# A helical minibinder against an excisionase-family DNA-binding domain

This site asks a binder to cover exposed hydrocarbon while accommodating the charged groups around it. The target, an excisionase-family DNA-binding domain-containing protein from Actinomycetes, presents phenylalanine and leucine side chains among several arginines and a glutamate. All structures and binding outcomes described here are computed, and none has been measured.

Target sequence: MTEPLAYRAERVPEVFPIGRTTLFALLRSGEIESFTEGRARFVPHQALVSYMQRKIAEQNGGGGGAA

Starting binder, 90 residues: MSLEEELALYIDFLISLLEEIGPGTEEIVRKLRKAKREGPTKKFLREIRKEIIRFIRENTKSPFLRAENEKEANDLINEMFEILDIMEAQ

The predicted pose of the binder on its target:
């Protein structure tokens, strides 16, 4: 059970249920972190995990316990 | 990311979509990779859209999947047209 350290950006929809247009917007805004190496863009596995965790926190009332 | 990087990424997304559909993409992918290196033009996008839609129709038997594939391809290409419009305005 070994997860890849990073994914080519264009292959993220194969492992994460997200449309390509939505994914692009999140990469462009930096909401999902990514980096380039040569002519390819990569998304770290942890960037997807962090995005999911943040979305869950926001939808569970984001500021509910933090104040 | 720069507008040039965004165009390149959309081309990569198009290639990924086509290769997910099936074999027989070699000529379209070569054209897309050339355009990625040189910067795609609106003329190129209009022409490659026709080739891509034809490929999708010939290689996706399920009407549901065919509609989804065509929509995704057109959405990606439409975003590239928007980027080219922005670049022309600068």
């Amino acid at each position: 059970m070994t997860e890849p350290l990073a994914y080519r950006a264009e292959r993220v929809p194969e492992v994460f249920p997200i449309g390509r247009t939505t994914l692009f917007a999140l990469l462009r805004s930096g909401e999902i972190e990514s980096f380039t190496e040569g002519r390819a863009r990569f998304v770290p596995h942890q960037a997807l995990v962090s995005y999911m965790q943040r979305k869950i926190a926001e939808q569970n009332g984001g500021g509910g316990g933090a104040a | 990311m720069s507008l040039e990087e965004e165009l390149a990424l959309y081309i990569d997304f198009l290639i990924s979509l086509l290769e997910e559909i099936g074999p027989g993409t070699e000529e379209i992918v070569r054209k897309l990779r050339k355009a990625k290196r040189e910067g795609p033009t609106k003329k190129f996008l209009r022409e490659i859209r026709k080739e891509i839609i034809r490929f999708i129709r010939e290689n996706t038997k399920s009407p549901f999947l065919r509609a989804e594939n065509e929509k995704e391809a057109n959405d990606l290409i439409n975003e590239m047209f928007e980027i080219l419009d922005i670049m022309e305005a600068q």

Each design makes one mutation in the running best, initially the starting binder. Residues belong to the binder unless marked as the target's.

## The contact face of helix 1

F13K replaces a helix 1 ring that rests against target A9, E10, R20, L23 and F24. The predicted binding call is a loss. The variant has no reliable docked position, probably because lysine cannot fill the ring's space and brings charge into a largely nonpolar contact.

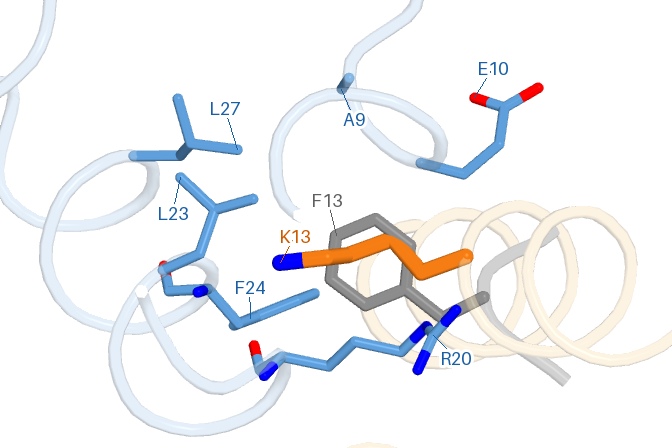
F13K laid onto the earlier pose near target R20, L23 and F24, with the old side chain gray, the new one orange and target residues blue. Here and below, any dashes link polar atoms that lie close in one sampled model; the description keeps to bonds found in a majority of the models.

E5F alters a glutamate near the start of helix 1 that only grazes target R41. The variant and the running best are predicted to bind about equally, and the starting binder stays. The pose is uncertain, leaving no evidence that the ring finds a partner.

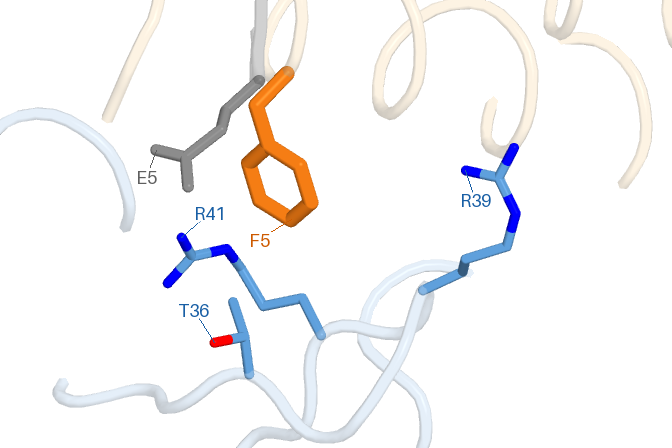
E5F with target T36, R39 and R41.

L17V shortens a helix 1 leucine that lies against target R20. As a predicted binder, it likely ranks alongside the running best and is not kept. Its placement is unresolved, so contacts cannot explain the tolerance, although valine does preserve nonpolar character.

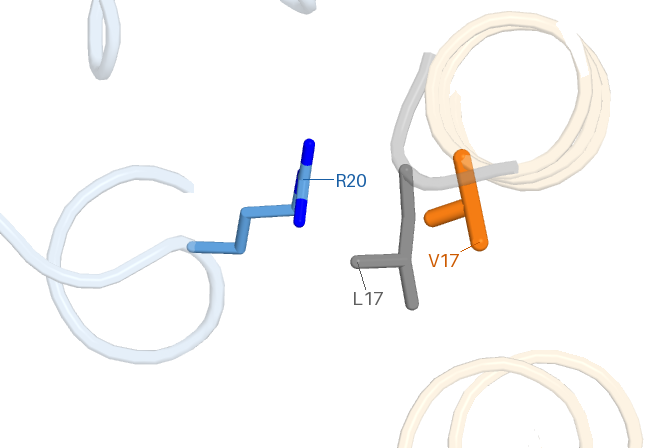
L17V with target R20.

L9R changes a helix 1 leucine that contacts target F24 and R41. The model marks it as probably a worse binder. No dependable pose emerges; arginine would plausibly both disrupt the nonpolar packing and repel target R41.

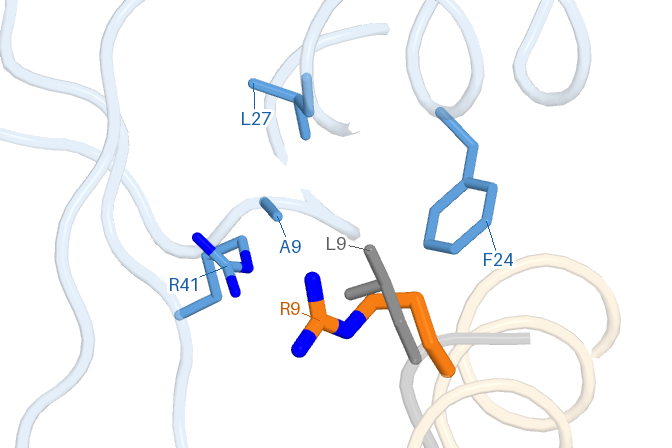
L9R with target F24, L27 and R41.

E5W puts a larger ring in place of the glutamate that brushes target R41. The predicted call is no change, and the mutation is set aside. Docking is again uncertain, and neither aromatic residue offers an evident advantage here.

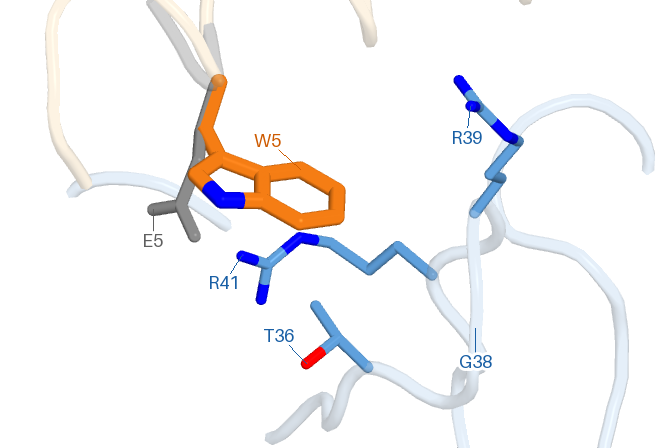
E5W with target T36, R39 and R41.

## Polar positions on helix 4

N78D alters a helix 4 asparagine with no persistent target contact. Against the running best, the variant is predicted to bind far more tightly, and it is carried forward. The aspartate makes no persistent contact either, so direct interactions do not explain the result. Added negative charge may suit the arginine-rich site.

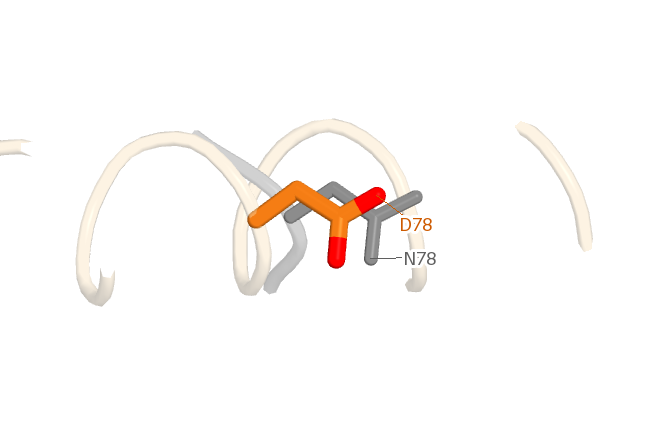
N78D, with no target residue close enough to be drawn.

E79M replaces the neighbouring glutamate, which also lacks a stable contact at this stage. Its predicted binding ranks far below the N78D running best. Methionine gains no lasting partner, and the contacts leave the drop unexplained, though it may reflect lost attraction to nearby target R28.

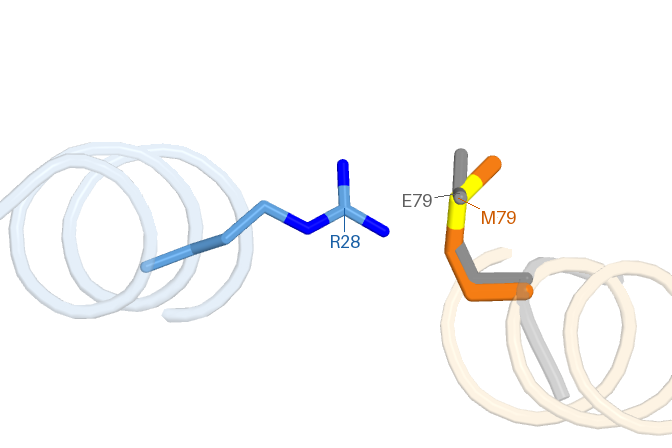
E79M with target R28.

E72D shortens a helix 4 glutamate that lies along target R20 and forms a salt bridge with it. The prediction is for a probably worse binder. Aspartate holds neither interaction despite having the same charge, which suggests that the extra methylene of glutamate supplies necessary reach.

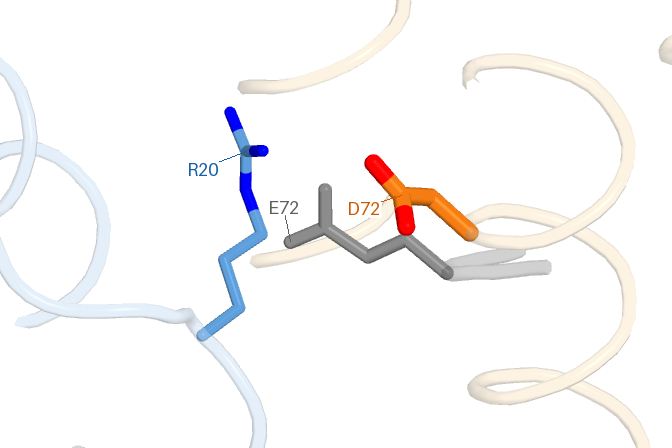
E72D with target R20.

## The N-terminal side of the interface

M1E changes the methionine in the N-terminal loop, which lies across target L27, R28 and R41. The computed binding call is a large loss. The variant cannot be placed with confidence. Although an acid might pair with the arginines, nonpolar contact with their stems and target L27 appears to matter more.

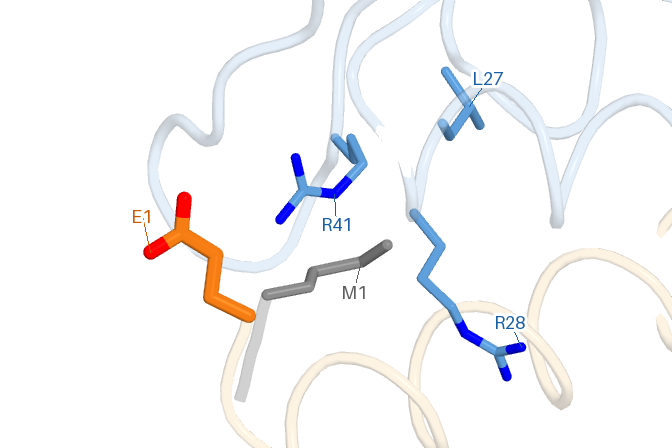
M1E laid onto the earlier pose near target L27, R28 and R41.

L9F enlarges the leucine that meets target F24 and R41. Compared with the running best, the variant is expected to bind far more weakly. It has no reliable pose, and since phenylalanine is also hydrophobic, the likely problem is its size or shape.

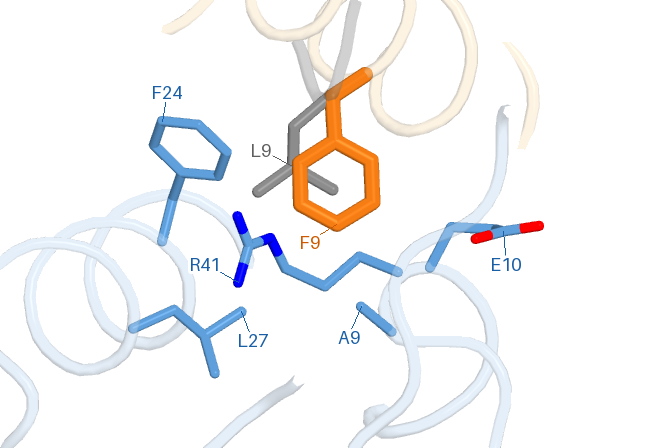
L9F with target F24, L27 and R41.

L9K substitutes lysine for that same leucine against target F24 and R41. In predicted binding it ranks far below the running best. The docking is unresolved, and the result echoes L9R: positive charge seems poorly suited to a nonpolar contact bordered by arginine.

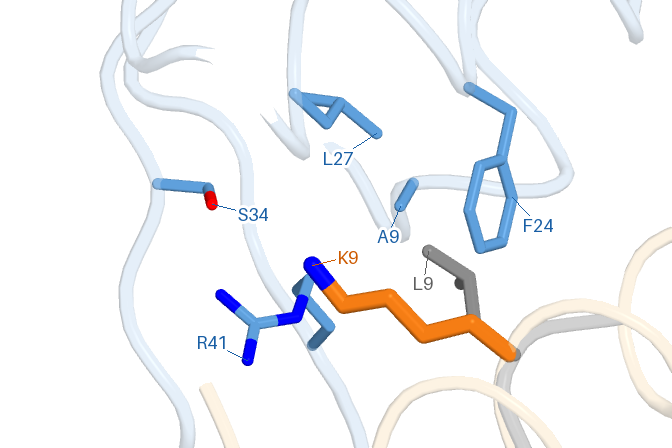
L9K laid onto the earlier pose near target F24, L27 and R41.

M1F places a ring where methionine touches target L27, R28 and R41. The model rates it as probably a much worse binder. Phenylalanine keeps those partners, but target R41 loses its packing with L9 and a salt bridge with E5. The rigid ring may disturb neighbours that flexible methionine accommodates.

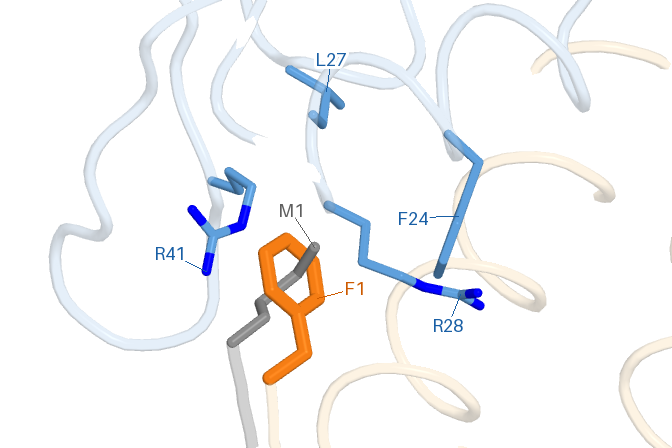
M1F with target L27, R28 and R41.

## The middle and far end of helix 1

D12A changes a helix 1 aspartate that presses against target E10, bringing two negative charges together. The predicted binding call is a gain, and D12A joins N78D in the running best. Alanine retains the contact, probably with the repulsion relieved. Elsewhere, E72 gains a hydrogen bond to the backbone of target R20 and L76 meets target T21, while L9 leaves target R41 and K36 loses its hydrogen bond to the backbone of target R39.

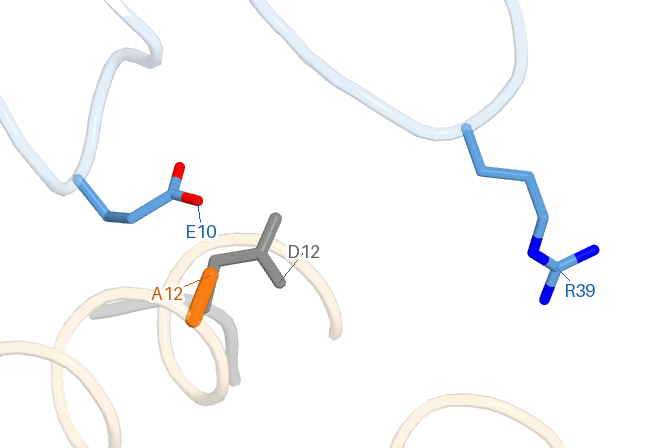
D12A with target E10 and R39.

Y10G removes a helix 1 tyrosine side chain that rests on target F24. The variant is predicted to bind more tightly than the running best and replaces it. Glycine only skims target F24, but E5 now hydrogen-bonds to target T36, E6 packs against target R28 and L9 reaches target L27. M1 and E6 lose contact with target F24, as does L76 with target R20. Glycine usually destabilizes helices, so the inferred benefit is room for the interface to settle differently.

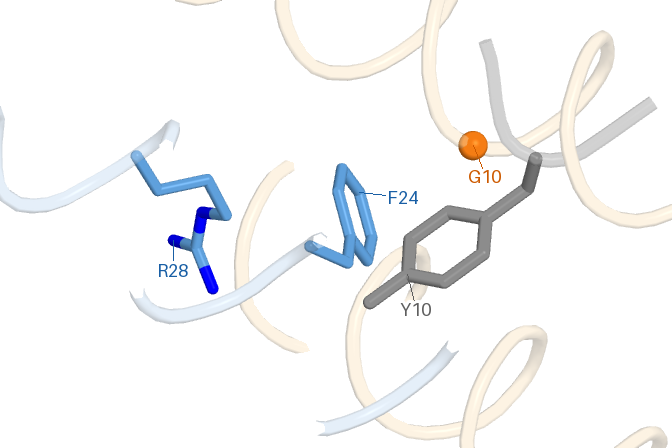
Y10G with target F24 and R28.

E20Q neutralizes a helix 1 glutamate that forms a salt bridge with target R20. Its modelled binding ranks alongside the running best, which retains glutamate. Glutamine hydrogen-bonds to the same arginine, suggesting that a neutral polar partner suffices here.

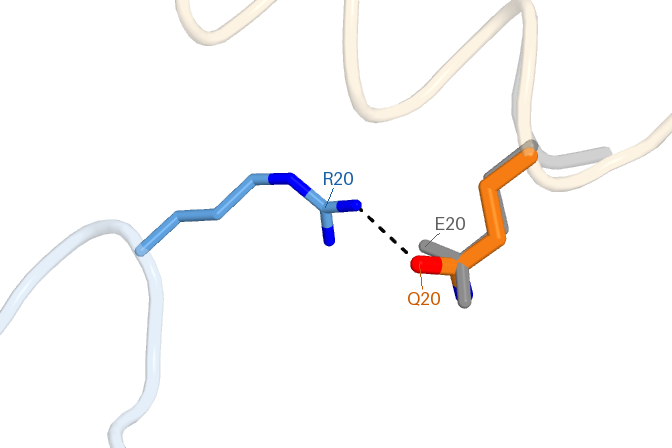
E20Q with target R20.

L9G removes the leucine side chain that now contacts target F24, L27 and R41. The prediction is for a probably much worse binder. Glycine barely reaches target F24, and the hydrogen bond from E5 to target T36 disappears, although L76 regains target R20. A gap in the nonpolar packing is the likely cost. Together, the substitutions at this position point to a need for leucine's size and character.

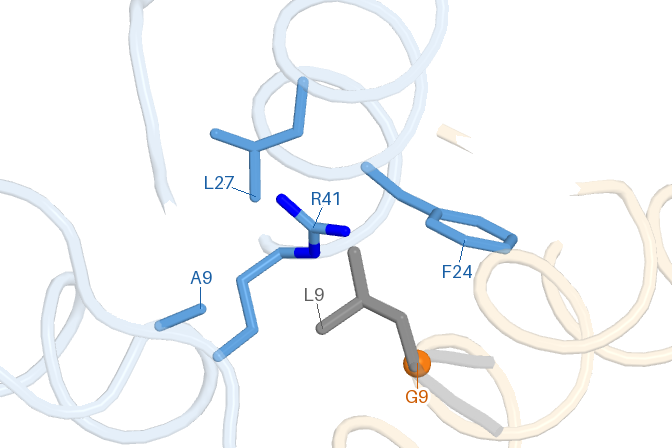
L9G with target F24, L27 and R41.

F13E puts an acid in place of the ring that now spans target A9, E10, R20, L23, F24 and L27. The computed binding call is a large loss. No trustworthy pose remains. Since lysine also fares poorly, the likely cause is the exchange of a broad nonpolar surface for a charge of either sign.

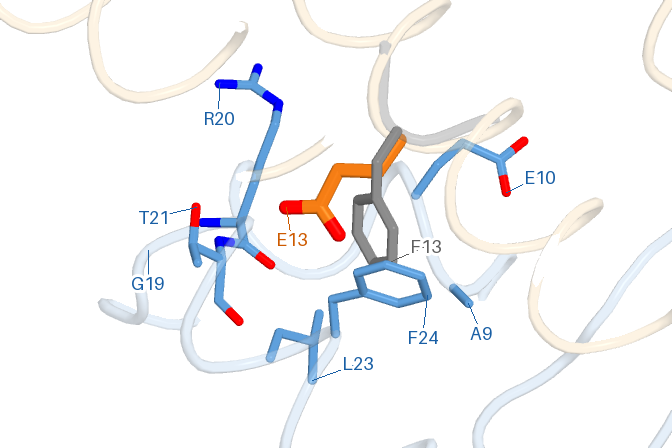
F13E laid onto the earlier pose near target E10, R20, L23 and F24.

L17R changes the leucine lying against target R20. Relative to the running best, predicted binding is far weaker. The new arginine has no stable target contact, and hydrogen bonds are lost from S16 and E72 to target R20 and from E5 to target T36. F13 picks up target P13, while E20 approaches the like-charged target E14. Repulsion from target R20, which valine would not cause, may shift the interface.

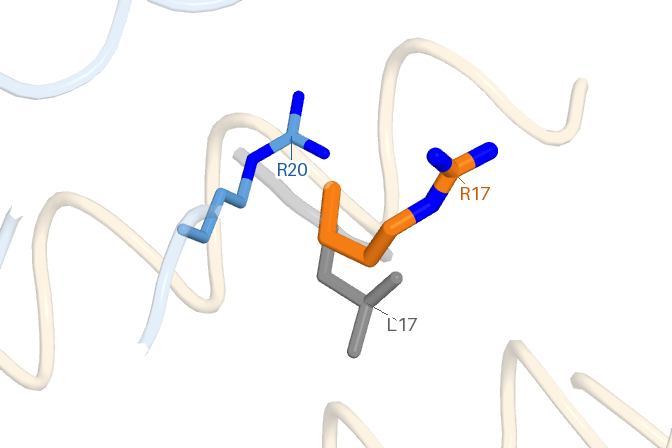
L17R with target R20.

## Helix 4 beside target R28

I83R replaces a helix 4 isoleucine that sits against target R28. As a predicted binder, the variant ranks far below the running best. It brings two positive charges together, and contacts are lost between E79 and target R28 and between F13 and target L27. Repulsion probably loosens this edge of the interface.

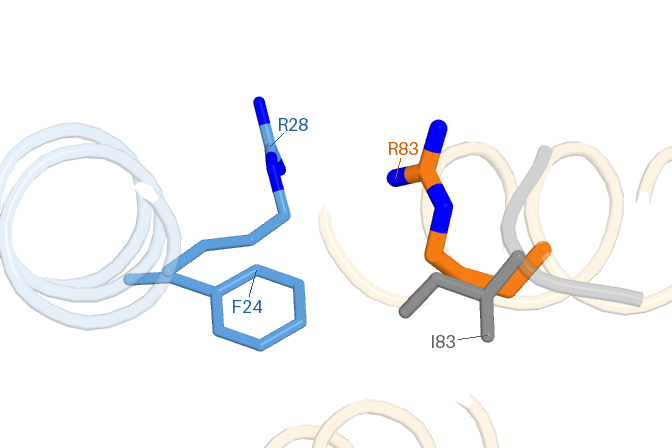
I83R with target F24 and R28.

## What the target asks of a binder

The best design overall is D12A+Y10G+N78D. It is predicted to bind far better than the starting binder, with a confidently modelled interface.

Final binder: MSLEEELALGIAFLISLLEEIGPGTEEIVRKLRKAKREGPTKKFLREIRKEIIRFIRENTKSPFLRAENEKEANDLIDEMFEILDIMEAQ

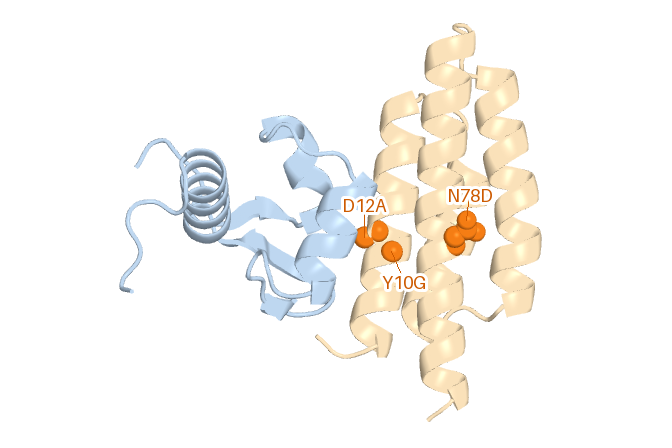
The whole final complex, with the target pale blue, the binder pale orange and side chains that differ from the start as orange spheres.

The predictions favor a closely fitted nonpolar centre: phenylalanine at 13 against target L23 and F24, leucine at 9 against target F24 and L27, and flexible methionine at 1 against target L27 and R41. They disfavor the charges tried at these positions, rings at 1 or 9, and glycine at 9. Small residues are preferred nearby, with glycine at 10 and uncharged alanine at 12, opposite target E10.

Around the target's arginines, the predictions favor acidic or nonpolar partners. Target R20 is served by full-length glutamate at 72, an aliphatic residue at 17, and glutamate or glutamine at 20. Target R28 is served by isoleucine at 83 and glutamate at 79, which forms a salt bridge with it in the final model. Aspartate at 78 is strongly favored despite having no steady contact. The predictions advise against arginine at 17 or 83, where it faces the target's own positive charges.